# Antibody Fv substitutions against the RNA chaperone Hfq

The target is the RNA chaperone Hfq from Sphingomicrobium.

Target sequence: MPDKPLDLQNKMLNHCRREGVAVSIYLLKGVRLQGTIGGFDPYVMTLKRDGQEQLIYKHGIATLTARIDAELLDGSGASGEGMQQAFLDRAVGQAVDAFLLSGVRLNGKLVAHDRYTVILDGGDGELQLIYKHALSSLSGARR

Starting antibody Fv, with VH and VL each numbered sequentially: VH: EVQLVESGGGLVQPGGSLRLSCAASGYTVKYSFIHWVRQAPGKGLEWVARVQLGLGSTSYNQKFKGRFTLSVDNSKNTAYLQMNSLRAEDTAVYYCARSIGDWWGQGTLVTVSS VL: DIQMTQSPSSLSASVGDRVTITCRSSQSLSYGSGYNDLHWYQQKPGKAPKLLIYTDDKLQSGVPSRFSGSGSGTDFTLTISSLQPEDFATYFCSQQLDGKRTFGQGTKVEIK

Predicted starting complex, target first:
Amino acid sequence: MPDKPLDLQNKMLNHCRREGVAVSIYLLKGVRLQGTIGGFDPYVMTLKRDGQEQLIYKHGIATLTARIDAELLDGSGASGEGMQQAFLDRAVGQAVDAFLLSGVRLNGKLVAHDRYTVILDGGDGELQLIYKHALSSLSGARR
Amino acid sequence: EVQLVESGGGLVQPGGSLRLSCAASGYTVKYSFIHWVRQAPGKGLEWVARVQLGLGSTSYNQKFKGRFTLSVDNSKNTAYLQMNSLRAEDTAVYYCARSIGDWWGQGTLVTVSS
Amino acid sequence: DIQMTQSPSSLSASVGDRVTITCRSSQSLSYGSGYNDLHWYQQKPGKAPKLLIYTDDKLQSGVPSRFSGSGSGTDFTLTISSLQPEDFATYFCSQQLDGKRTFGQGTKVEIK
Repeated sequence: MPDKPLDLQNKMLNHCRREGVAVSIYLLKGVRLQGTIGGFDPYVMTLKRDGQEQLIYKHGIATLTARIDAELLDGSGASGEGMQQAFLDRAVGQAVDAFLLSGVRLNGKLVAHDRYTVILDGGDGELQLIYKHALSSLSGARR
Repeated sequence: EVQLVESGGGLVQPGGSLRLSCAASGYTVKYSFIHWVRQAPGKGLEWVARVQLGLGSTSYNQKFKGRFTLSVDNSKNTAYLQMNSLRAEDTAVYYCARSIGDWWGQGTLVTVSS
Repeated sequence: DIQMTQSPSSLSASVGDRVTITCRSSQSLSYGSGYNDLHWYQQKPGKAPKLLIYTDDKLQSGVPSRFSGSGSGTDFTLTISSLQPEDFATYFCSQQLDGKRTFGQGTKVEIK
């Protein structure tokens, strides 16, 4: 199977862009941006708000949240080998805790992962796309 | 299995109104996107609008702005298309479809004629 | 709005023929590396459209493997490798890259 390292994030971002879904983007330093996605490529995205559009570099993003159903992402993700792949594959469908480099703790059900991202379902239909570069650790949630 | 069922079509005079329904079932519908697409007799497909169930977020083809209004009844997982000030050119089969059109309803015919 | 132009408007072919339908957009439909917001539908008379190909080249579940999609950017092709009697239908392409969905005008395929 061809490696599709951006498969998961591209599906989520495109669903949000296509349908004009309001998203929240949290930058590495904690700044929160809100708007709708105008476009994206492997390295950047644009965020529209109040008639303005800003360029956001993915390497500066910690997380992105949106209210869309996780079912839309079924079959998404990247395959691979190695310890990270094996750990995350076992965790799909399970409750996990994700600890960000900032010290923030996020929890939810691990929906899927690709080379650079994981997506958690935090309940009530809010999905959290987490860039791995912002992630300190990920473990099974207690109870 | 996925089901999208349209209803509410019929014959109406010019200037009249109709409300179409699209009932969704057989999948996780909580925040599902439902699109309305119409097809005039012998013509191609034309996107009308879409709504997100749950939140009620809408987007319209500007061609229909002011005459067509979407709403939802989340207790019934149903999207509604309220069509007002109807004209002869609005005569078409109206389909509802989810997301990228991976599932379509059977369509409901709207005929606007005196 | 992104204009979608199909070619040809109609064609006649025999069972077993290879059929090619093209779709051209007024601007690029790329939304990521290897991803294009281009979809193909089949519609038979009196029936709702049916999704055949999504995201340019991905075959929808239950669609025969004789159908395939290809292309990128602004130029896309639907191919039927060996036309069957049940493939008599009208075919549409569609996009929603800019938040507004538009469709090609359709290509009617008639079996001789």

All structures and binding outcomes described here are computer predictions, the outcomes being estimated from modelled interfaces, and nothing has been measured in the laboratory.

## CDR-H1 of VH

Trial 1 makes one substitution, VH Phe33Gln, and the calculation disfavors it strongly. In the starting design, the Phe33 ring in CDR-H1 lies against Hfq Glu19, Val21 and Ile68. The model gives no reliable placement for Gln33, so its new contacts cannot be read. A likely reason for the loss is that a polar amide suits Val21 and Ile68 less well than an aromatic ring. The starting design remains the best design so far.

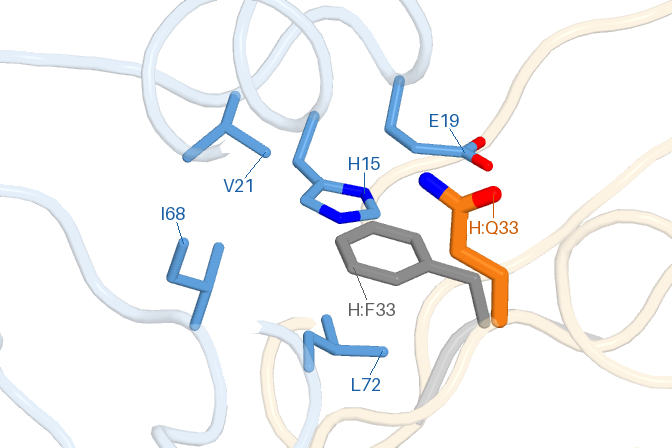
Close-up of VH Phe33Gln, laid onto the earlier design's pose, with the old side chain gray, the new one orange and Hfq His15, Glu19, Val21, Ile68 and Leu72 blue. In every panel, a dashed line is a polar contact in that particular model; the description keeps to bonds found in a majority of the models.

Trial 2 combines VH Tyr27Asp/Tyr31Leu/Phe33Lys/Gln52Asp and is predicted to bind far worse. Before the change, Tyr27 only grazes Hfq Glu71, while Tyr31 hydrogen-bonds to Arg67, Asp69 and Asp124 and rests on Gly125. Phe33 covers Glu19, Val21 and Ile68, and the Gln52 side chain in CDR-H2 bonds to the backbone of Arg67. The variant's pose is too uncertain to show what replaces these contacts. Losing two aromatic rings at Tyr31 and Phe33 may contribute, but the four effects cannot be separated. The starting design is kept.

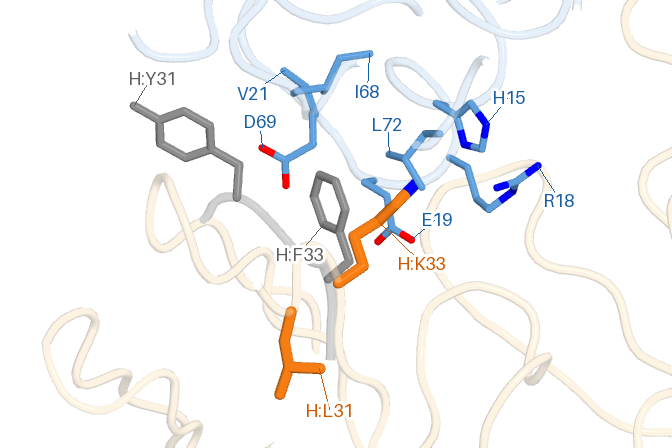
Close-up of VH Phe33Lys and Tyr31Leu, laid onto the earlier design's pose, with Hfq His15, Arg18, Glu19, Val21, Ile68, Asp69 and Leu72.

## Both chains around Arg18 and Glu19

Trial 3 joins VH Tyr27Arg/Arg50Met with VL Gln96Arg/Gly99Ser, and the predicted binding is about unchanged. VH Arg50 in CDR-H2 starts with a salt bridge to Hfq Glu19; Met50 keeps only a marginal contact there. In CDR-L3, VL Arg96 still lies on Hfq Arg18 but brings a like charge close to it, and Ser99 forms a backbone-to-backbone hydrogen bond with the same residue. VH Arg27 makes no lasting contact. Elsewhere, VH Arg98 gains salt bridges to Hfq Asp69 and Glu71, which may offset the one lost at Glu19. With no gain, none of the four is carried forward.

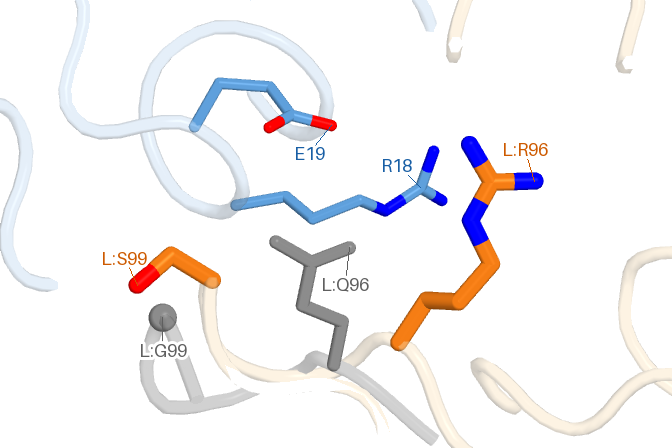
Close-up of VL Gln96Arg and Gly99Ser, with Hfq Arg18 and Glu19.

Trial 4 tests VH Ser99Tyr with VL Tyr31Thr/Tyr35Arg/Asp98Leu, a set that ranks lower than the best design so far. In CDR-L1, VL Tyr31 initially covers Hfq Asn14 and Phe40, and Tyr35 both touches and hydrogen-bonds to Asp7. VH Ser99 and VL Asp98 make only slight contacts, the latter with Arg17. The variant's pose is not dependable. Thr31 is smaller and has no ring to set against Phe40, a plausible part of the loss, though no single substitution can be blamed. The starting design stands.

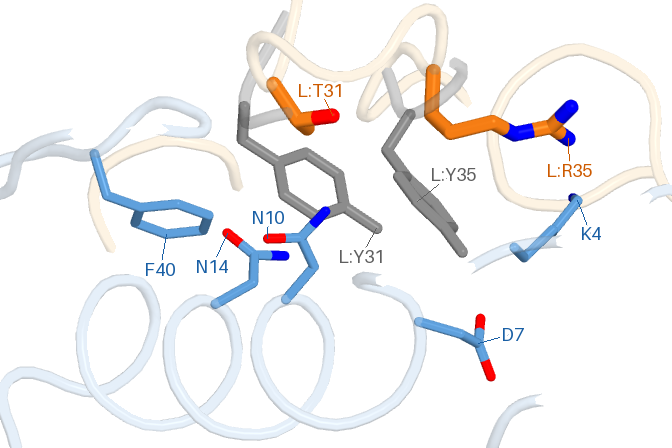
Close-up of VL Tyr31Thr and Tyr35Arg, laid onto the earlier design's pose, with Hfq Lys4, Asp7, Asn10, Asn14 and Phe40.

Trial 5 returns to CDR-H2 with VH Arg50His alone, which is predicted to destabilize the complex severely. Arg50 pairs with Hfq Glu19 through a salt bridge and also hydrogen-bonds to its backbone. Histidine is shorter and often uncharged, so it is probably a weaker partner for this acid. The model does not place it reliably, however, and the neutral Met50 of trial 3 was tolerated among other changes. Arg50 is retained.

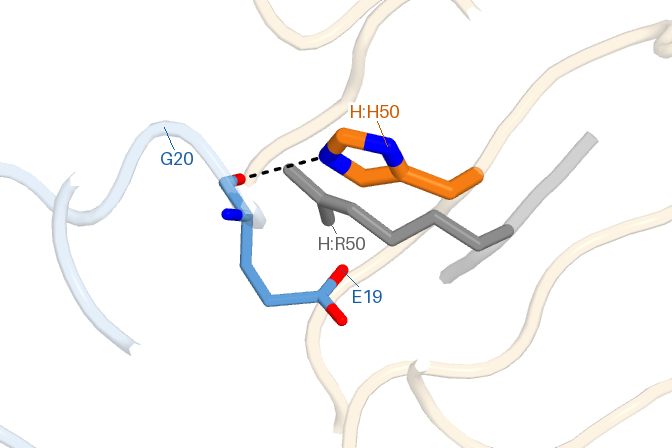
Close-up of VH Arg50His, with Hfq Glu19 and Gly20.

Trial 6 pairs VH Thr28Pro with VL Tyr31Ile, for a predicted loss. VH Thr28 begins in contact with Hfq Asp69, its backbone hydrogen-bonded to Glu71; Pro28 rests on Glu71 but loses that bond and the contact with Asp69. VL Ile31 stays against Asn14 and gives up Phe40, perhaps because it lacks an aromatic ring. VH Ile100 gains contact with Arg18, without rescuing the pair. Neither substitution is isolated, and neither is kept.

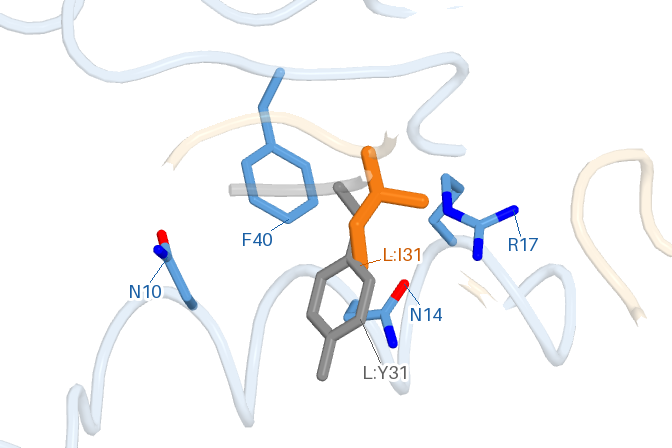
Close-up of VL Tyr31Ile, with Hfq Asn10, Asn14, Arg17 and Phe40.

## CDR-L3 of VL

Trial 7 is the single substitution VL Asp98Ser, and the calculation favors it by a large margin. Asp98 only brushes Hfq Arg17, and Ser98 only brushes Arg18. Nearby, the VL Gln96 backbone gains a hydrogen bond to Arg18, and VH Arg98 reaches Glu71. Against that, VH Tyr31 and Ser32 lose backbone hydrogen bonds to Asp69, and VH His35 loses its bond to Glu19. These contacts do not explain so large a gain, especially as an acid beside Arg17 might have been expected to help. VL Ser98 is carried forward in the new best design so far.

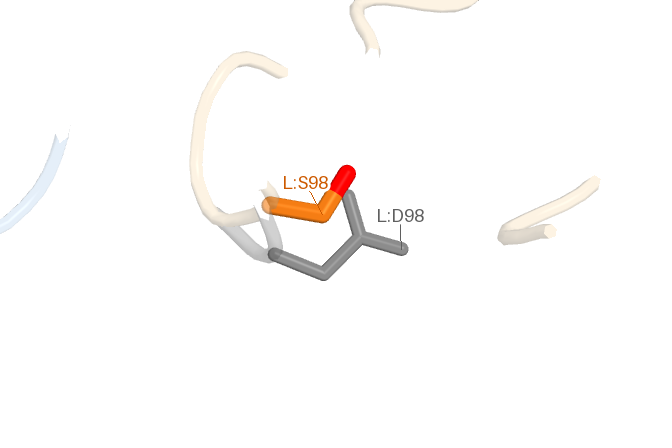
Close-up of VL Asp98Ser, the old binder laid onto the new pose; no target residue is close enough to be drawn.

Trial 8 adds VL Ser33Asp/Leu97Gln to that design and ranks higher. In CDR-L1, Ser33 has only a faint contact with Hfq Pro42, whereas Asp33 hydrogen-bonds to Asn10. In CDR-L3, Leu97 offers Arg17 a backbone hydrogen bond; Gln97 uses its side chain to bond to Arg17 and to the backbone of Gly38. Replacing a greasy side chain with a polar one plausibly suits this spot. The pose also shifts, strengthening VH Thr28 at Asp69 and Glu71 while VL Tyr31 leaves Asn14, so the gain belongs to the pair. Both substitutions are carried forward.

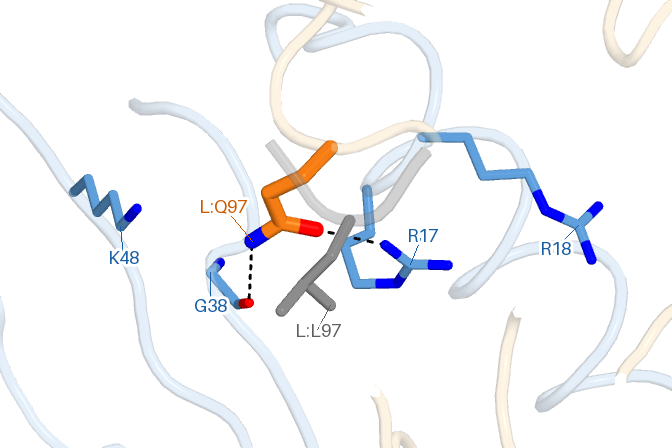
Close-up of VL Leu97Gln, the old binder laid onto the new pose, with Hfq Arg17, Arg18, Gly38 and Lys48.

Trial 9 combines VH Ser99Gly with VL Gln96Gly and is predicted to bind far worse. VH Ser99 has only a minor contact with Hfq Glu19. VL Gln96 does more: its backbone bonds to Arg17, and its side chain lies on Arg18, bonds to that residue's backbone and reaches Glu19. Without a trustworthy pose for the variant, the contacts cannot show which glycine matters or why. The design from trial 8 remains the best so far.

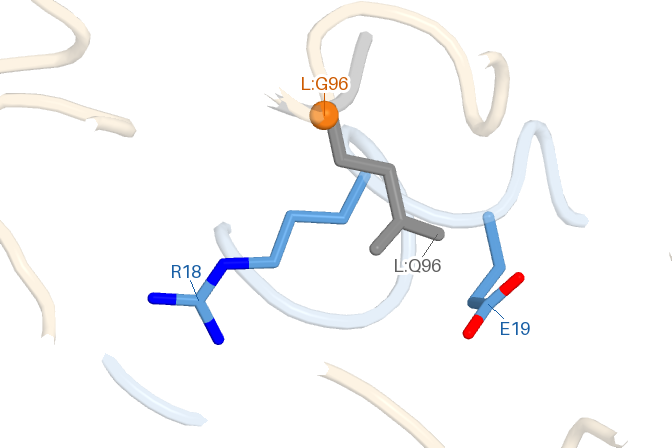
Close-up of VL Gln96Gly, laid onto the earlier design's pose, with Hfq Arg18 and Glu19.

Trial 10 applies VH Lys30Arg/Leu55Val and VL Gln96Gly/Arg101Gln, giving a predicted gain. VH Lys30 sits loosely near Hfq Asp69 and Gly125, while Arg30 forms a salt bridge with Asp69, a natural match of opposite charges. Val55 keeps the contact of Leu55 with Arg67. VL Gly96 retains the backbone bond to Arg17 but loses the side-chain contacts with Arg18 and Glu19, and Gln101 comes only marginally near Arg18. VL Tyr31 now hydrogen-bonds to Arg17. No one substitution earns the credit, but Gly96 is evidently acceptable in this company. All four are carried forward.

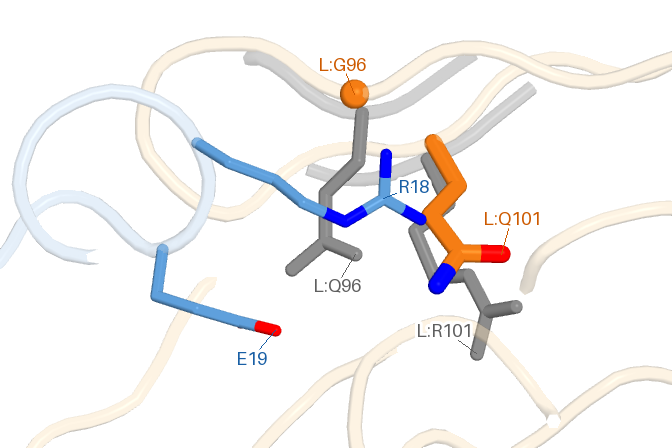
Close-up of VL Gln96Gly and Arg101Gln, with Hfq Arg18 and Glu19.

Trial 11 reverses one of those changes, VL Gly96Gln, and the result is a large predicted loss. Gln96 keeps the backbone bond to Hfq Arg17 and regains contact with Arg18. Yet in CDR-L1, Tyr31 loses both its bond to Arg17 and its contact with Phe40, and Gly32 loses its backbone pairing with Phe40. The bulkier side chain may disturb the neighboring loop. Gly96 therefore stays, now supported by an isolated comparison in this design.

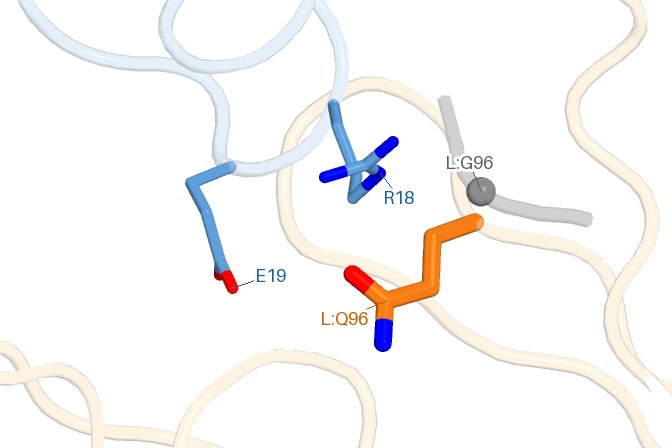
Close-up of VL Gly96Gln, with Hfq Arg18 and Glu19.

## CDR-L1 of VL and its neighbors

Trial 12 brings together VH Ile100Leu and VL Gly32Tyr/Gly96Gln/Gln97Asn, and the set is disfavored by the calculation. VL Tyr32 gains broad contact with Hfq Asn10, Phe40, Asp41 and Pro42, but the backbone pairing of Gly32 with Phe40 disappears. Asn97 keeps the bond to Arg17 and loses the one to Gly38, possibly because its side chain is shorter. VH Leu100 still touches Arg18. VL Tyr31 again loses Arg17 and Phe40, as it does with Gln96 alone, so Tyr32 cannot be judged separately. The design from trial 10 is kept.

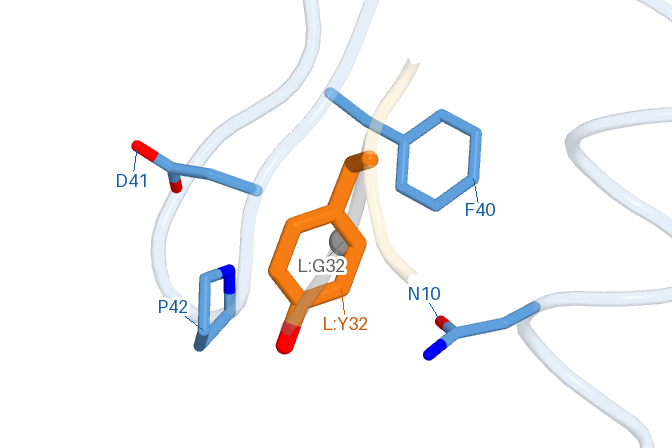
Close-up of VL Gly32Tyr, with Hfq Asn10, Phe40, Asp41 and Pro42.

Trial 13 makes VH Thr28Ile/Phe33Tyr and VL Tyr31His/Gly32Leu, which together rank far lower. In the best design so far, VH Thr28 hydrogen-bonds to Hfq Glu71 through both side chain and backbone, and Phe33 covers His15, Glu19 and Val21. VL Tyr31 bonds to Arg17 and lies against Phe40. Isoleucine cannot replace the side-chain hydrogen bond of Thr28, which may be one cost. With no settled pose and four simultaneous changes, the rest is unresolved, and none is adopted.

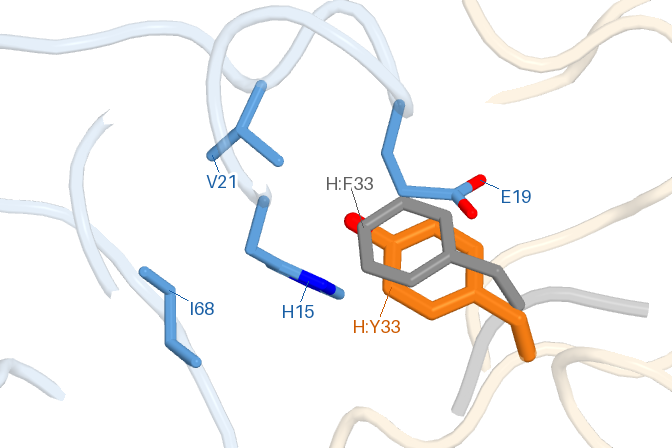
Close-up of VH Phe33Tyr, with Hfq His15, Glu19, Val21 and Ile68.

Trial 14 tests VH Arg30Lys with VL Tyr31Phe/Asp33Pro/Asp37Asn; a large predicted loss follows. The residues replaced include VH Arg30, paired with Hfq Asp69, and VL Asp37, which forms salt bridges with Arg17 and Arg18. VL Tyr31 bonds to Arg17, and Asp33 bonds to Asn10. Neutral Asn37 cannot maintain the salt bridges, a reasonable partial explanation, but the pose is unreliable and the shares are unknown. All four original residues remain.

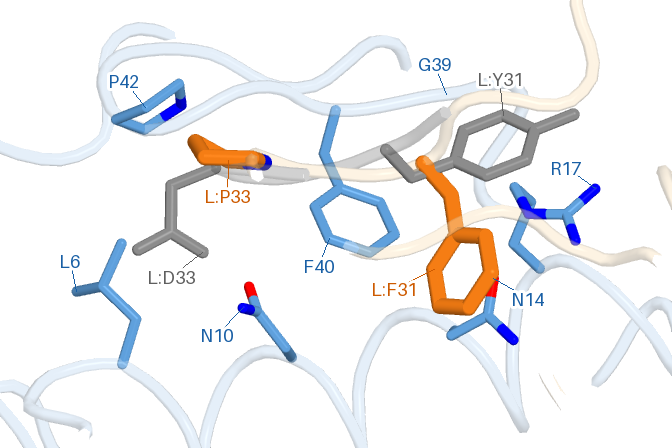
Close-up of VL Tyr31Phe and Asp33Pro, laid onto the earlier design's pose, with Hfq Leu6, Asn10, Asn14, Arg17, Gly39, Phe40 and Pro42.

Trial 15 isolates position 33 with VL Asp33Thr, which is predicted to bind worse. Asp33 touches Hfq Leu6 and hydrogen-bonds to Asn10; Thr33 has only weak contacts with Asp3, Leu6, Asn10 and Pro42. VL Asp37 and Gln97 move onto Arg17, but Asp37 leaves Asn14. Loss of the bond to Asn10 is the likeliest cost. Asp33 is kept.

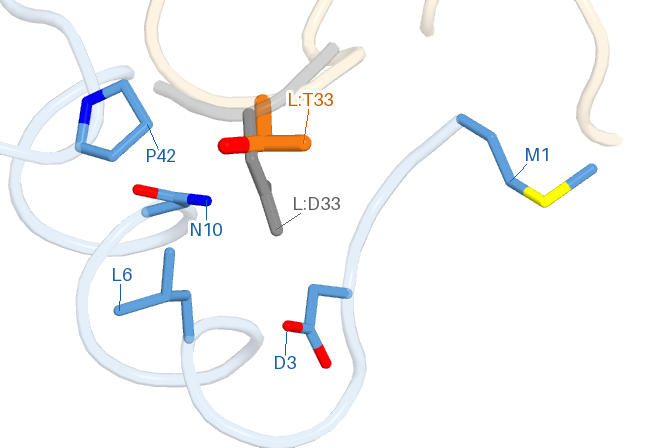
Close-up of VL Asp33Thr, with Hfq Met1, Asp3, Leu6, Asn10 and Pro42.

Trial 16 examines the adjacent position with VL Gly32Ala, and this too is predicted to destabilize the complex. Ala32 gains contact with Hfq Phe40 but loses the backbone pairing there. Next to it, Asp33 loses Leu6 and Asn10, while VH Tyr31 loses its bond to the Gly125 backbone. New contacts at Arg17 and Arg18 do not compensate. Even a small side chain may disturb this tight stretch, so Gly32 stays.

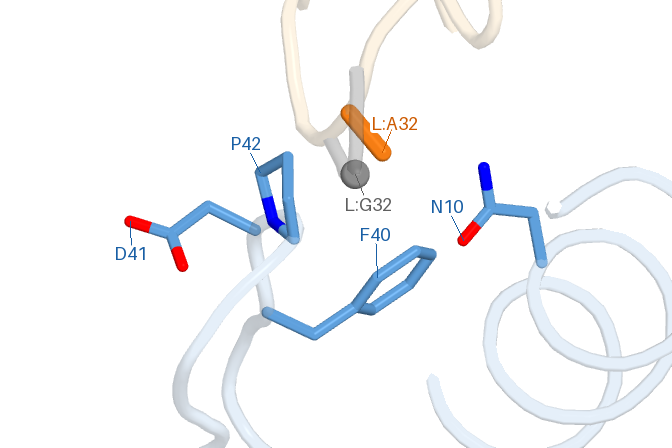
Close-up of VL Gly32Ala, with Hfq Asn10, Phe40, Asp41 and Pro42.

The overall best is the design from trial 10, predicted to bind far better than the starting design. It carries VH Lys30Arg/Leu55Val and VL Ser33Asp/Gln96Gly/Leu97Gln/Asp98Ser/Arg101Gln.

Final design: VH: EVQLVESGGGLVQPGGSLRLSCAASGYTVRYSFIHWVRQAPGKGLEWVARVQLGVGSTSYNQKFKGRFTLSVDNSKNTAYLQMNSLRAEDTAVYYCARSIGDWWGQGTLVTVSS VL: DIQMTQSPSSLSASVGDRVTITCRSSQSLSYGDGYNDLHWYQQKPGKAPKLLIYTDDKLQSGVPSRFSGSGSGTDFTLTISSLQPEDFATYFCSQGQSGKQTFGQGTKVEIK

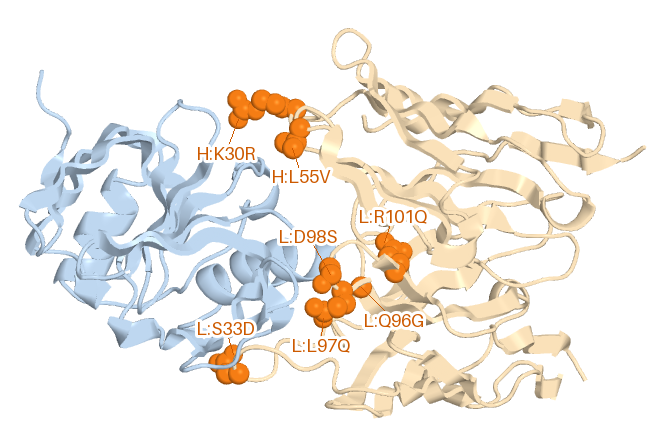
The whole final complex, with Hfq pale blue, the binder pale orange and the side chains that differ from the start as orange spheres.

## What Hfq wants from a binder

The predictions favor an aromatic residue at VH position 33, against Hfq Glu19 and Val21. Gln33 fails alone, and Lys33 and Tyr33 fail in company, so Phe is the safest choice. At VH position 50, arginine suits the acidic Glu19 and histidine does poorly, although Met50 passes within a mixed set. Arg30 matches Asp69, and Thr28 serves Glu71, but neither has been tested alone.

On VL, position 31 appears to want tyrosine, which reaches both Arg17 and Phe40; Thr, Ile, His and Phe all appear only in losing combinations. Asp33 is better than Thr33 for Asn10, and Gly32 is better than Ala32 beside Phe40. Asp37 offers the negative charge that Arg17 and Arg18 call for, though its role is inferred from a group of changes. In CDR-L3, the predictions favor a polar Gln97, a small Ser98 and, in the final design, Gly96.

What to avoid is mostly side-chain bulk at VL Gly32 and Gly96, the loss of the ring at VH Phe33, and the loss of charge pairing at Glu19. The benefit of Ser98 is large but unexplained, a reminder that contacts alone do not account for every prediction.